# Side-chain swaps in a minibinder against a PRELI/MSF1 domain protein

The target is a PRELI/MSF1 domain-containing protein from Magnoliopsida.

Target sequence: MVRAYSQEHTYKHPWERVTSASWRKFADPENKRILSHILEVDTLNHKLDSISGRLYTTRAITIHAPGPWFLRKIIRQDICHCVESTVVDAQSRSMQLSTRNISLEKYIEVEEKIRYDPHPDNPKLWTVCKQETSIRIKPLSALASMAEKIEQKCVDKFQANSAKGREVMERMCKYLEAESRGISA

Starting binder: GIVSEMDKLVKFVEENGAGLEERLKKNIKKVRDEFYEAVKKGDEDRAMKLYENYKGLAKIVKTFKELN

Here is the predicted structure of the unmutated complex.
């Protein structure tokens, strides 16, 4: 079974500010408190393709993700490792992030795709964020008989964490806006 | 076994991990050391959690190798 959902959010900030905020959001101590489920973020590769001008980044993200109580006897870990691949194209003003779990992959596949583009209604000053999340319980795993319950719990958790992520991004955009106008944070 | 796998991973990142963040290399060593201590103390639950963490870290290193 695959459960998929999408979300859209408008940042009333230019694309350049939103992409800078996305890059910098994990360094701010207050953001670390809001995103307390993110334990570590480590860059594995960072490559500028000089011909296209595209910037490719791969990050490993370590997440505190204890399972629901009814799964803790089967899945006895509360750490999930994910890989995030990012492509930034400053010429076309597009940013795409794809995140997937690399631990627990025998039981569950989670993929999250986020893109940031100039908002069509105000491309100079606004940015639209589109997020697609898919969750699949492996059909031959020990979890298969409970897949719908597990998928719904995961959807609820990812939606809550997405709201925290939007809060962090709005905070970073406000900070960067003040910085660009010469006002101290 | 498992300890031998962890020792091989630590050795690999020490010898070939120039592009890896020092924090990540330190965490890999820490997980190995804590796993060894958990096994020594007979703390089976903690040892299993550390082994699952190690497996994720090993995949991160594999991803690093494929990219570089």
């Amino acid at each position: 079974m695959v459960r998929a959902y999408s979300q859209e959010h408008t940042y009333k900030h230019p694309w350049e500010r939103v992409t800078s905020a996305s890059w910098r959001k994990f360094a701010d101590p207050e953001n670390k408190r809001i995103l307390s489920h993110i334990l570590e973020v480590d860059t594995l590769n960072h490559k500028l393709d000089s011909i296209s001008g595209r910037l490719y980044t791969t990050r490993a993200i370590t997440i505190h993700a204890p399972g629901p109580w009814f799964l803790r006897k089967i899945i006895r870990q509360d750490i999930c490792h994910c890989v995030e691949s990012t492509v930034v194209d400053a010429q076309s003003r597009s940013m795409q992030l794809s995140t997937r779990n690399i631990s627990l992959e025998k039981y569950i596949e989670v993929e999250e795709k986020i893109r940031y583009d100039p908002h069509p209604d105000n491309p100079k000053l606004w940015t639209v964020c589109k997020q697609e999340t898919s969750i699949r319980i492996k059909p031959l795993s020990a979890l298969a008989s409970m897949a719908e319950k597990i998928e719904q719990k995961c959807v609820d958790k990812f939606q809550a964490n997405s709201a925290k992520g939007r809060e962090v991004m709005e905070r970073m955009c406000k900070y960067l806006e003040a910085e660009s106008r010469g006002i101290s944070a | 076994g498992i300890v031998s796998e962890m020792d091989k991973l630590v050795k690999f990142v020490e010898e070939n991990g120039a592009g890896l963040e020092e924090r990540l290399k330190k965490n890999i060593k820490k997980v190995r050391d804590e796993f060894y201590e958990a096994v020594k103390k007979g703390d089976e639950d903690r040892a299993m959690k550390l082994y699952e963490n190690y497996k994720g870290l090993a995949k991160i290193v594999k991803t690093f190798k494929e990219l570089n």

All structures and all effects of swaps described here are computed predictions, not measurements.

## 1. L20->A, N53->V, G56->V

Predicted affinity decreases sharply with L20->A, N53->V and G56->V. In the starting binder, loop residue L20 and helix 3 residue G56 only graze the target, while N53, also in helix 3, hydrogen-bonds to target H81. Valine's side chain cannot make that bond, but the mutant has no reliable placement to confirm this as the cause.

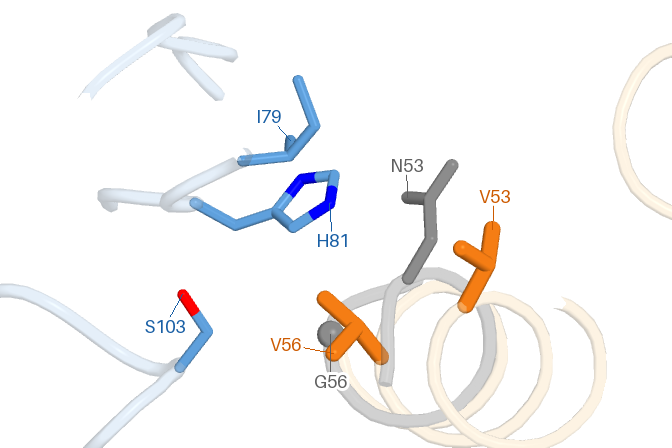
Binder swaps G56->V and N53->V, with old side chains gray and new ones orange, near target I79, H81 and S103 in blue. The close-ups each come from a single predicted structure, whose polar contacts are dashed; the discussion ignores those that don't recur across predictions.

## 2. R23->M, L67->T

Together, R23->M and L67->T are expected to reduce affinity greatly. R23, in binder helix 2, forms salt bridges with target E40 and D42 and hydrogen-bonds to the backbone of V41. L67, late in binder helix 3, rests against target N45 and T58. Removing both charge and nonpolar bulk may explain why no convincing complex emerges.

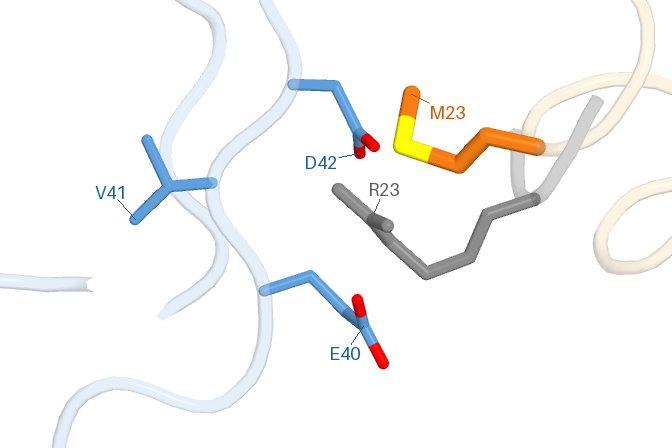
R23->M overlaid on the incumbent's pose, beside target E40, V41 and D42.

## 3. L20->R, D45->H

The mutant with L20->R and D45->H ranks far lower. D45, in binder helix 3, pairs with target R76, a role that mostly neutral histidine would fill poorly. Arginine also brings charge near the target's nonpolar L44. Either could matter, as the new binding mode is uncertain.

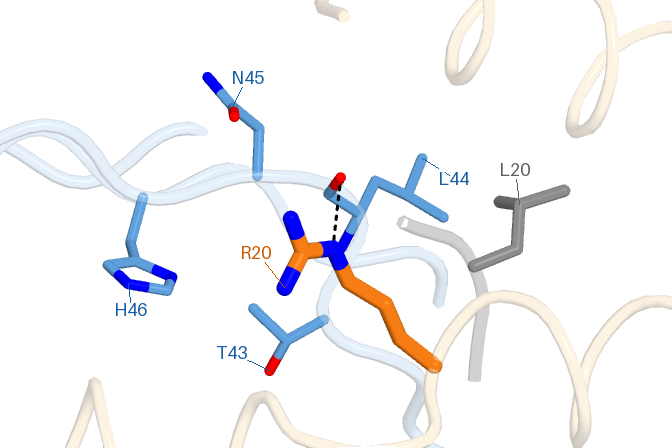
L20->R near target T43, L44, N45 and H46.

## 4. E52->W, F64->L, L67->K

The predicted effect of E52->W, F64->L and L67->K is strongly negative. Along the incumbent's helix 3, E52 lies against target Q77, F64 brushes target L44, and L67 covers target N45 and T58. Bulky tryptophan or charged lysine may fit these spots badly, though the mutant's contacts cannot be assigned.

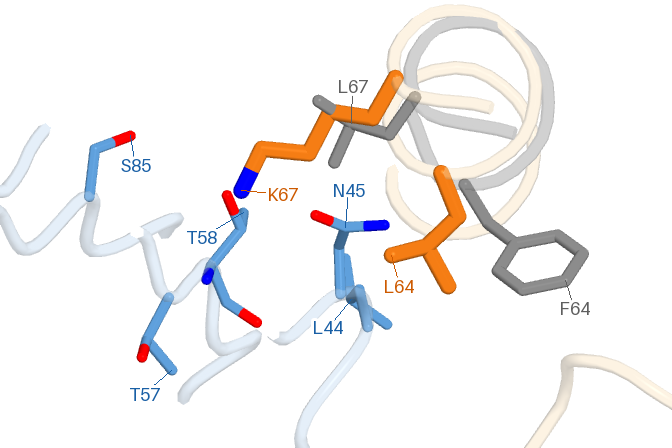
L67->K and F64->L superimposed on the incumbent's pose, with target L44, N45, T57, T58 and S85.

## 5. R23->S, L24->Y, G56->A

With R23->S, L24->Y and G56->A, predicted binding is much reduced. Serine cannot replace the salt bridges of binder R23, and tyrosine needs more room where L24, in binder helix 2, meets target D42. Without a dependable structure, the three effects remain entangled.

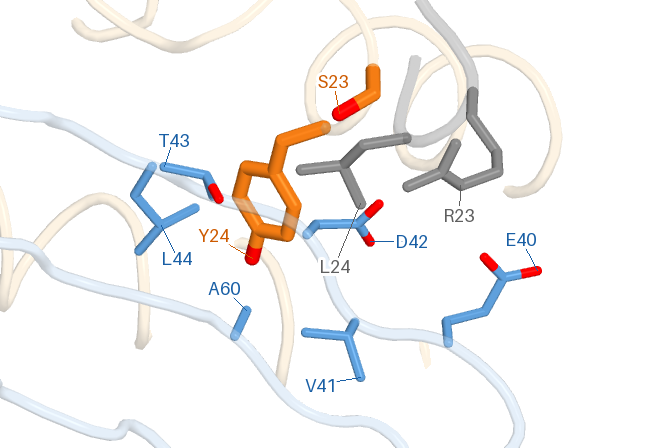
L24->Y and R23->S with target E40, V41, D42, T43, L44 and A60.

## 6. E21->Q, L24->A, F64->V

Combining E21->Q, L24->A and F64->V causes a large drop in predicted affinity. Binder loop residue E21 hydrogen-bonds to the backbone of target T43 but sits near the like-charged D42. Glutamine should ease that repulsion, so shrinking two hydrophobic side chains may outweigh any relief. The mutant's position is unresolved.

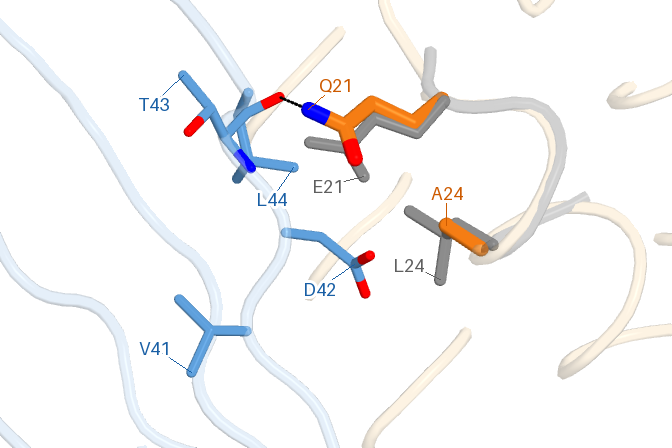
E21->Q and L24->A beside target V41, D42, T43 and L44.

## 7. N53->T, K59->Y, I60->E

The swaps N53->T, K59->Y and I60->E rank far below the incumbent. In binder helix 3, K59 forms a salt bridge with target E105, lies against I102 and bonds to its backbone. Binder I60 nestles among target L44, A60 and H81. Losing the ion pair and charging a largely nonpolar patch are plausible costs, although no trustworthy pose shows them.

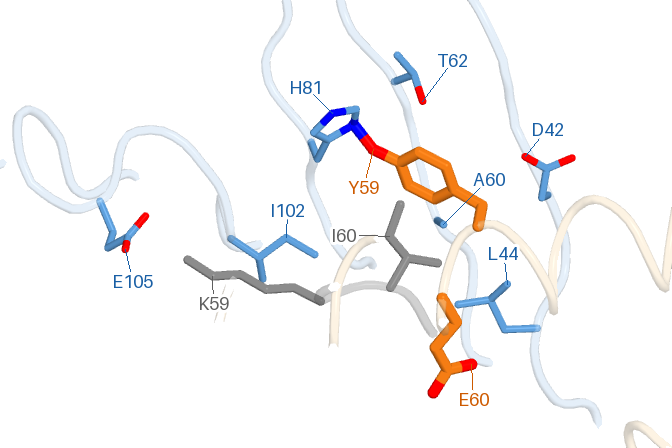
I60->E and K59->Y among target D42, L44, A60, T62, H81, I102 and E105.

## 8. R23->H, G56->H, L67->I

Affinity is expected to fall steeply with R23->H, G56->H and L67->I. Histidine is a poor substitute for arginine beside target E40 and D42, and in place of glycine it may crowd target H81. Isoleucine reshapes the surface facing target N45 and T58. The mutant finds no well-defined docking.

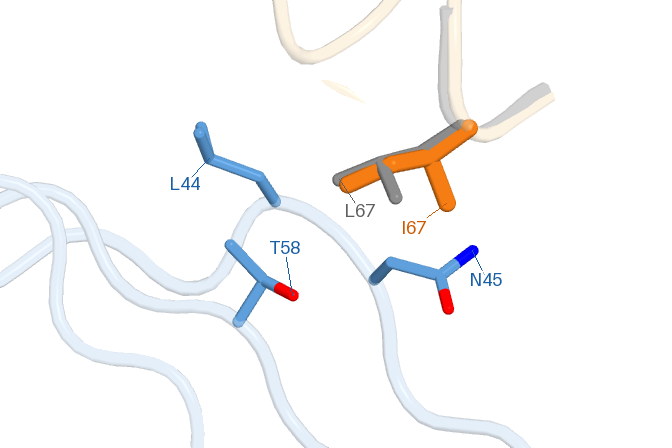
L67->I laid onto the incumbent's pose, near target L44, N45 and T58.

## 9. L24->I, N68->S

Predicted binding is reduced by L24->I and N68->S. Isoleucine keeps the contact with target D42, but serine at the binder's C-terminus loses the hydrogen bond to target N45, perhaps because it is too short. A new salt bridge between binder K49 and target D78 apparently does not compensate.

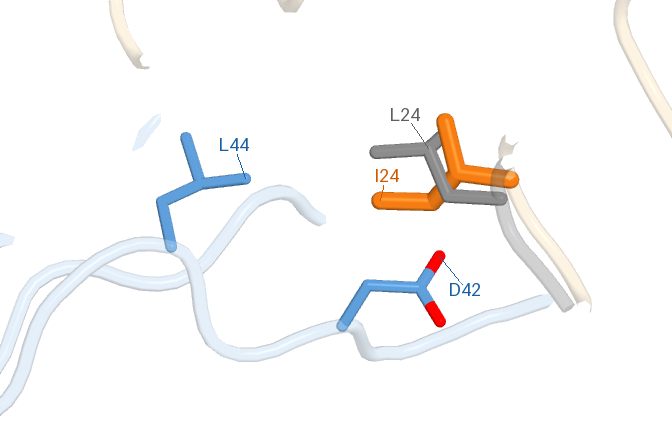
L24->I beside target D42 and L44.

## 10. N53->L, G56->T

For N53->L with G56->T, the predicted effect is again strongly negative. Leucine gives up the hydrogen bond to target H81, threonine adds bulk nearby, and the complex becomes ill-defined. This echoes mutant 1, but neither mutant separates the two positions.

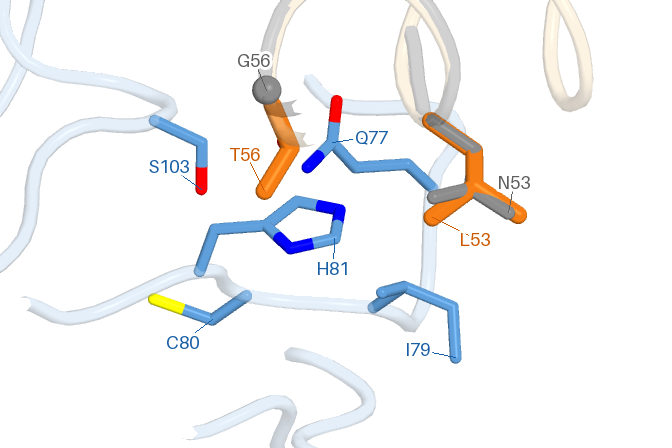
G56->T and N53->L overlaid on the incumbent's pose, with target Q77, I79, C80, H81 and S103.

## 11. M48->E, T63->I

The helix 3 swaps M48->E and T63->I are expected to enhance affinity greatly. Binder M48 has no persistent contact, and its replacement only skims target Q77 and Y107. Isoleucine meets target L44 as threonine does, but offers a wholly nonpolar surface that probably suits leucine better.

The binder also shifts. Its I2 reaches target T19 and W23, its E5 hydrogen-bonds to target S20, and its E21 leaves target D42 and T43. Neither swap can take sole credit, and both carry forward in the new incumbent.

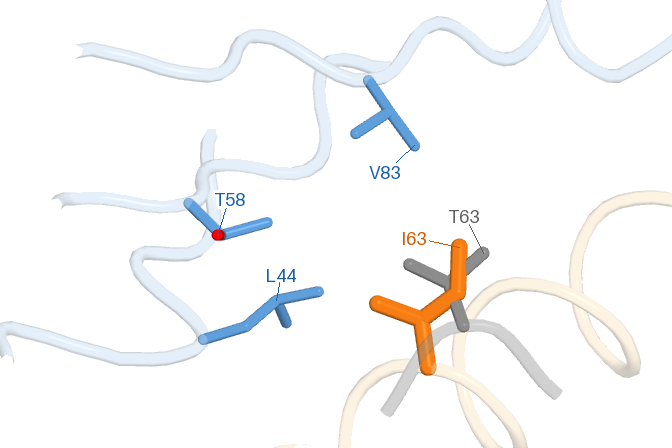
T63->I with target L44, T58 and V83.

## 12. A18->E, L57->K, F64->H

Predicted affinity increases on adding A18->E, L57->K and F64->H. In binder helix 3, K57 keeps leucine's packing against target H81 while adding a salt bridge to E40 and a hydrogen bond to T62. A hydrocarbon stem with a charged tip seems well matched to this mixed surface, though the swap is not tested alone. Binder loop position 18 still has no lasting contact, and H64 lies against target L44, as the incumbent's F64 does.

The pose moves again, releasing the contacts of binder I2 and E5. Binder R23 regains the backbone of target V41, while L24 and E21 return to target D42. This mutant becomes the incumbent.

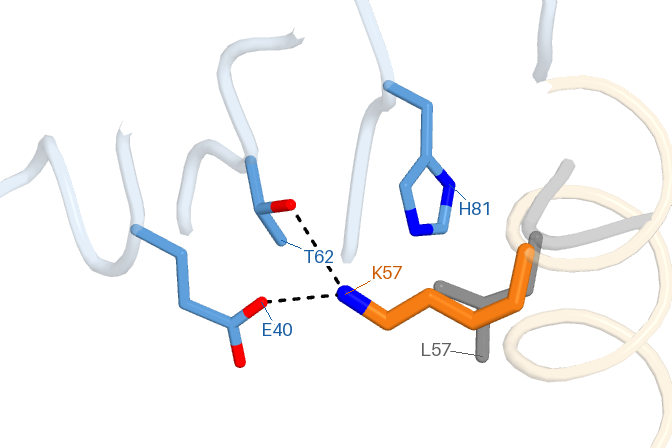
L57->K beside target E40, T62 and H81.

## 13. E21->T, R23->K

After E21->T and R23->K, predicted binding is essentially unchanged, and the incumbent stays. Lysine reproduces arginine's salt bridge to target D42 and its bond to the V41 backbone. Threonine removes the like charge near D42 without evident net benefit.

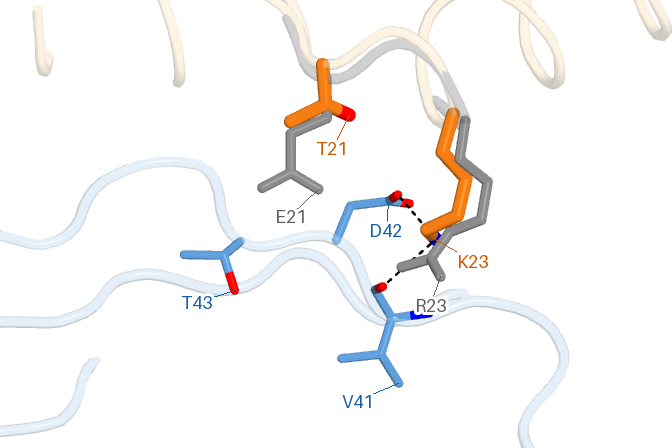
R23->K and E21->T near target V41, D42 and T43.

## 14. R23->Q, L24->M

The mutant with R23->Q and L24->M ranks about level with the incumbent and is not kept. Glutamine loses arginine's contacts, while methionine extends its packing from target D42 to L44. The effects may cancel, or the charge at binder position 23 may matter little in this background.

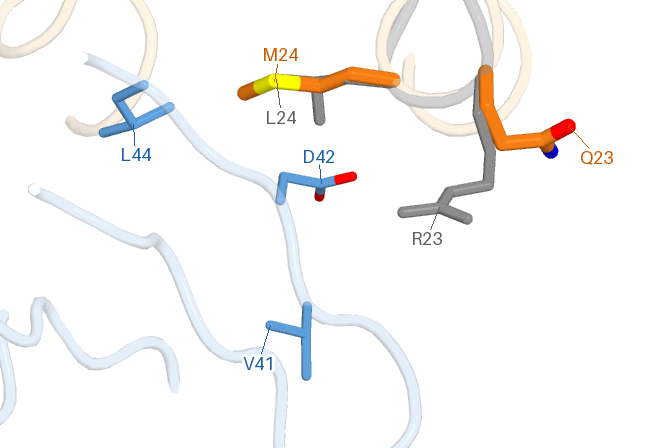
L24->M and R23->Q near target V41, D42 and L44.

## 15. E21->Y, H64->Y, L67->A

A large decrease in predicted affinity follows E21->Y, H64->Y and L67->A. Alanine can hardly cover target N45 and T58 as leucine does, and the tyrosines add bulk near target D42 and L44. No credible arrangement remains to distinguish these possible causes.

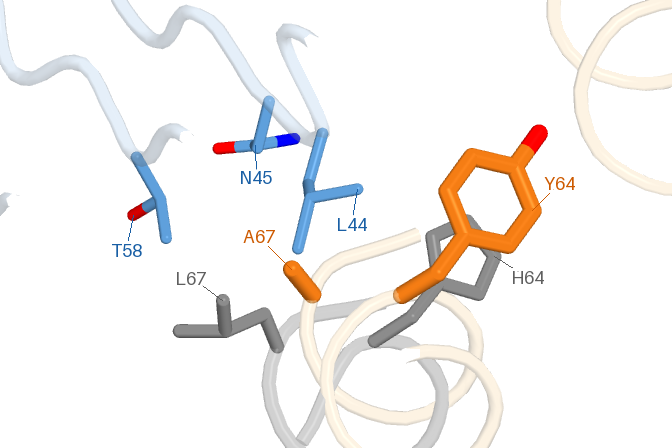
L67->A and H64->Y with target L44, N45 and T58.

## 16. K57->S, H64->S

The predicted effect of K57->S with H64->S is negative. Binder S64 still sits against target L44, but S57 loses the links to target E40 and T62 and scarcely reaches H81. The contacts point to the missing lysine as the likelier cause.

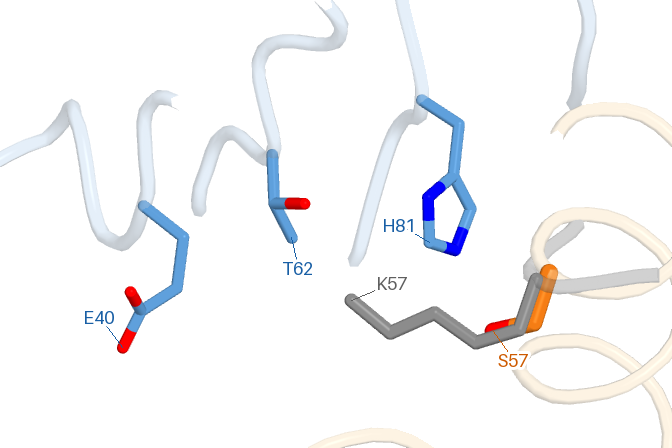
K57->S beside target E40, T62 and H81.

## 17. N27->T, E48->R, K57->Y

Predicted binding is greatly reduced by N27->T, E48->R and K57->Y. In the incumbent, E48 now forms a salt bridge with target R76, and arginine puts a like charge there instead. Target E40 loses both its hydrogen bond from N27, in binder helix 2, and its salt bridge from binder K57, although tyrosine still hydrogen-bonds to it and lies against target H81.

Elsewhere, binder R23 and L24 lose contacts while N53, I63 and H64 gain some. Poorer charge matching probably outweighs those gains.

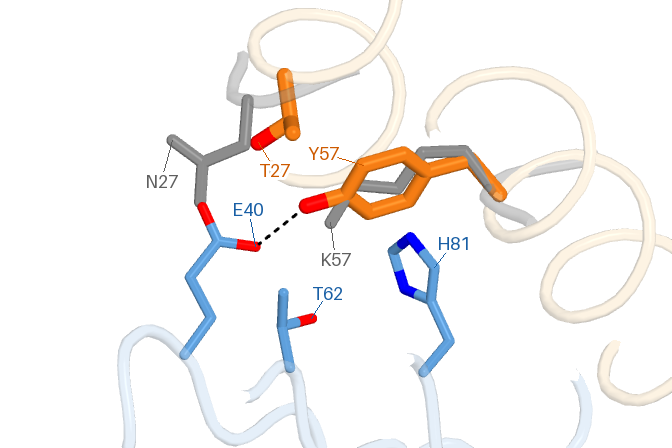
K57->Y and N27->T with target E40, T62 and H81.

## What the target wants

The best design overall is mutant 12, which carries A18->E, M48->E, L57->K, T63->I and F64->H and ranks far above the start in predicted binding.

Final binder: GIVSEMDKLVKFVEENGEGLEERLKKNIKKVRDEFYEAVKKGDEDRAEKLYENYKGKAKIVKIHKELN

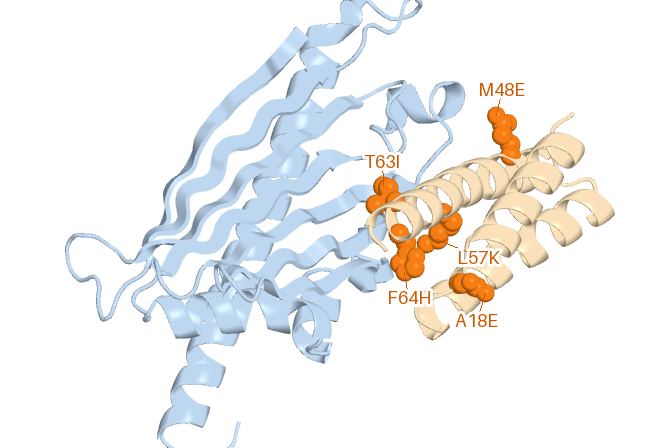
The final complex, with the target pale blue, the binder pale orange and side chains that differ from the start as orange spheres.

The predictions favor an interface carried by binder helix 3, with hydrophobic side chains at I60 (against target L44, A60 and H81), I63 (now against target I102) and L67 (against target N45 and T58). Around them they favor complementary charges: binder E48 with target R76, K57 with target E40, and K59 with target E105. Binder asparagines 27, 53 and 68 supply hydrogen bonds to target E40, H81 and N45, respectively. Binder positions 21, 23 and 24 tolerate some variation in the final background.

The predictions disfavor charge at binder position 60, a positive residue at 48, added bulk at 56, and replacement of N53, K57 or L67. Because every mutant combines swaps, each of these single-position preferences remains an inference.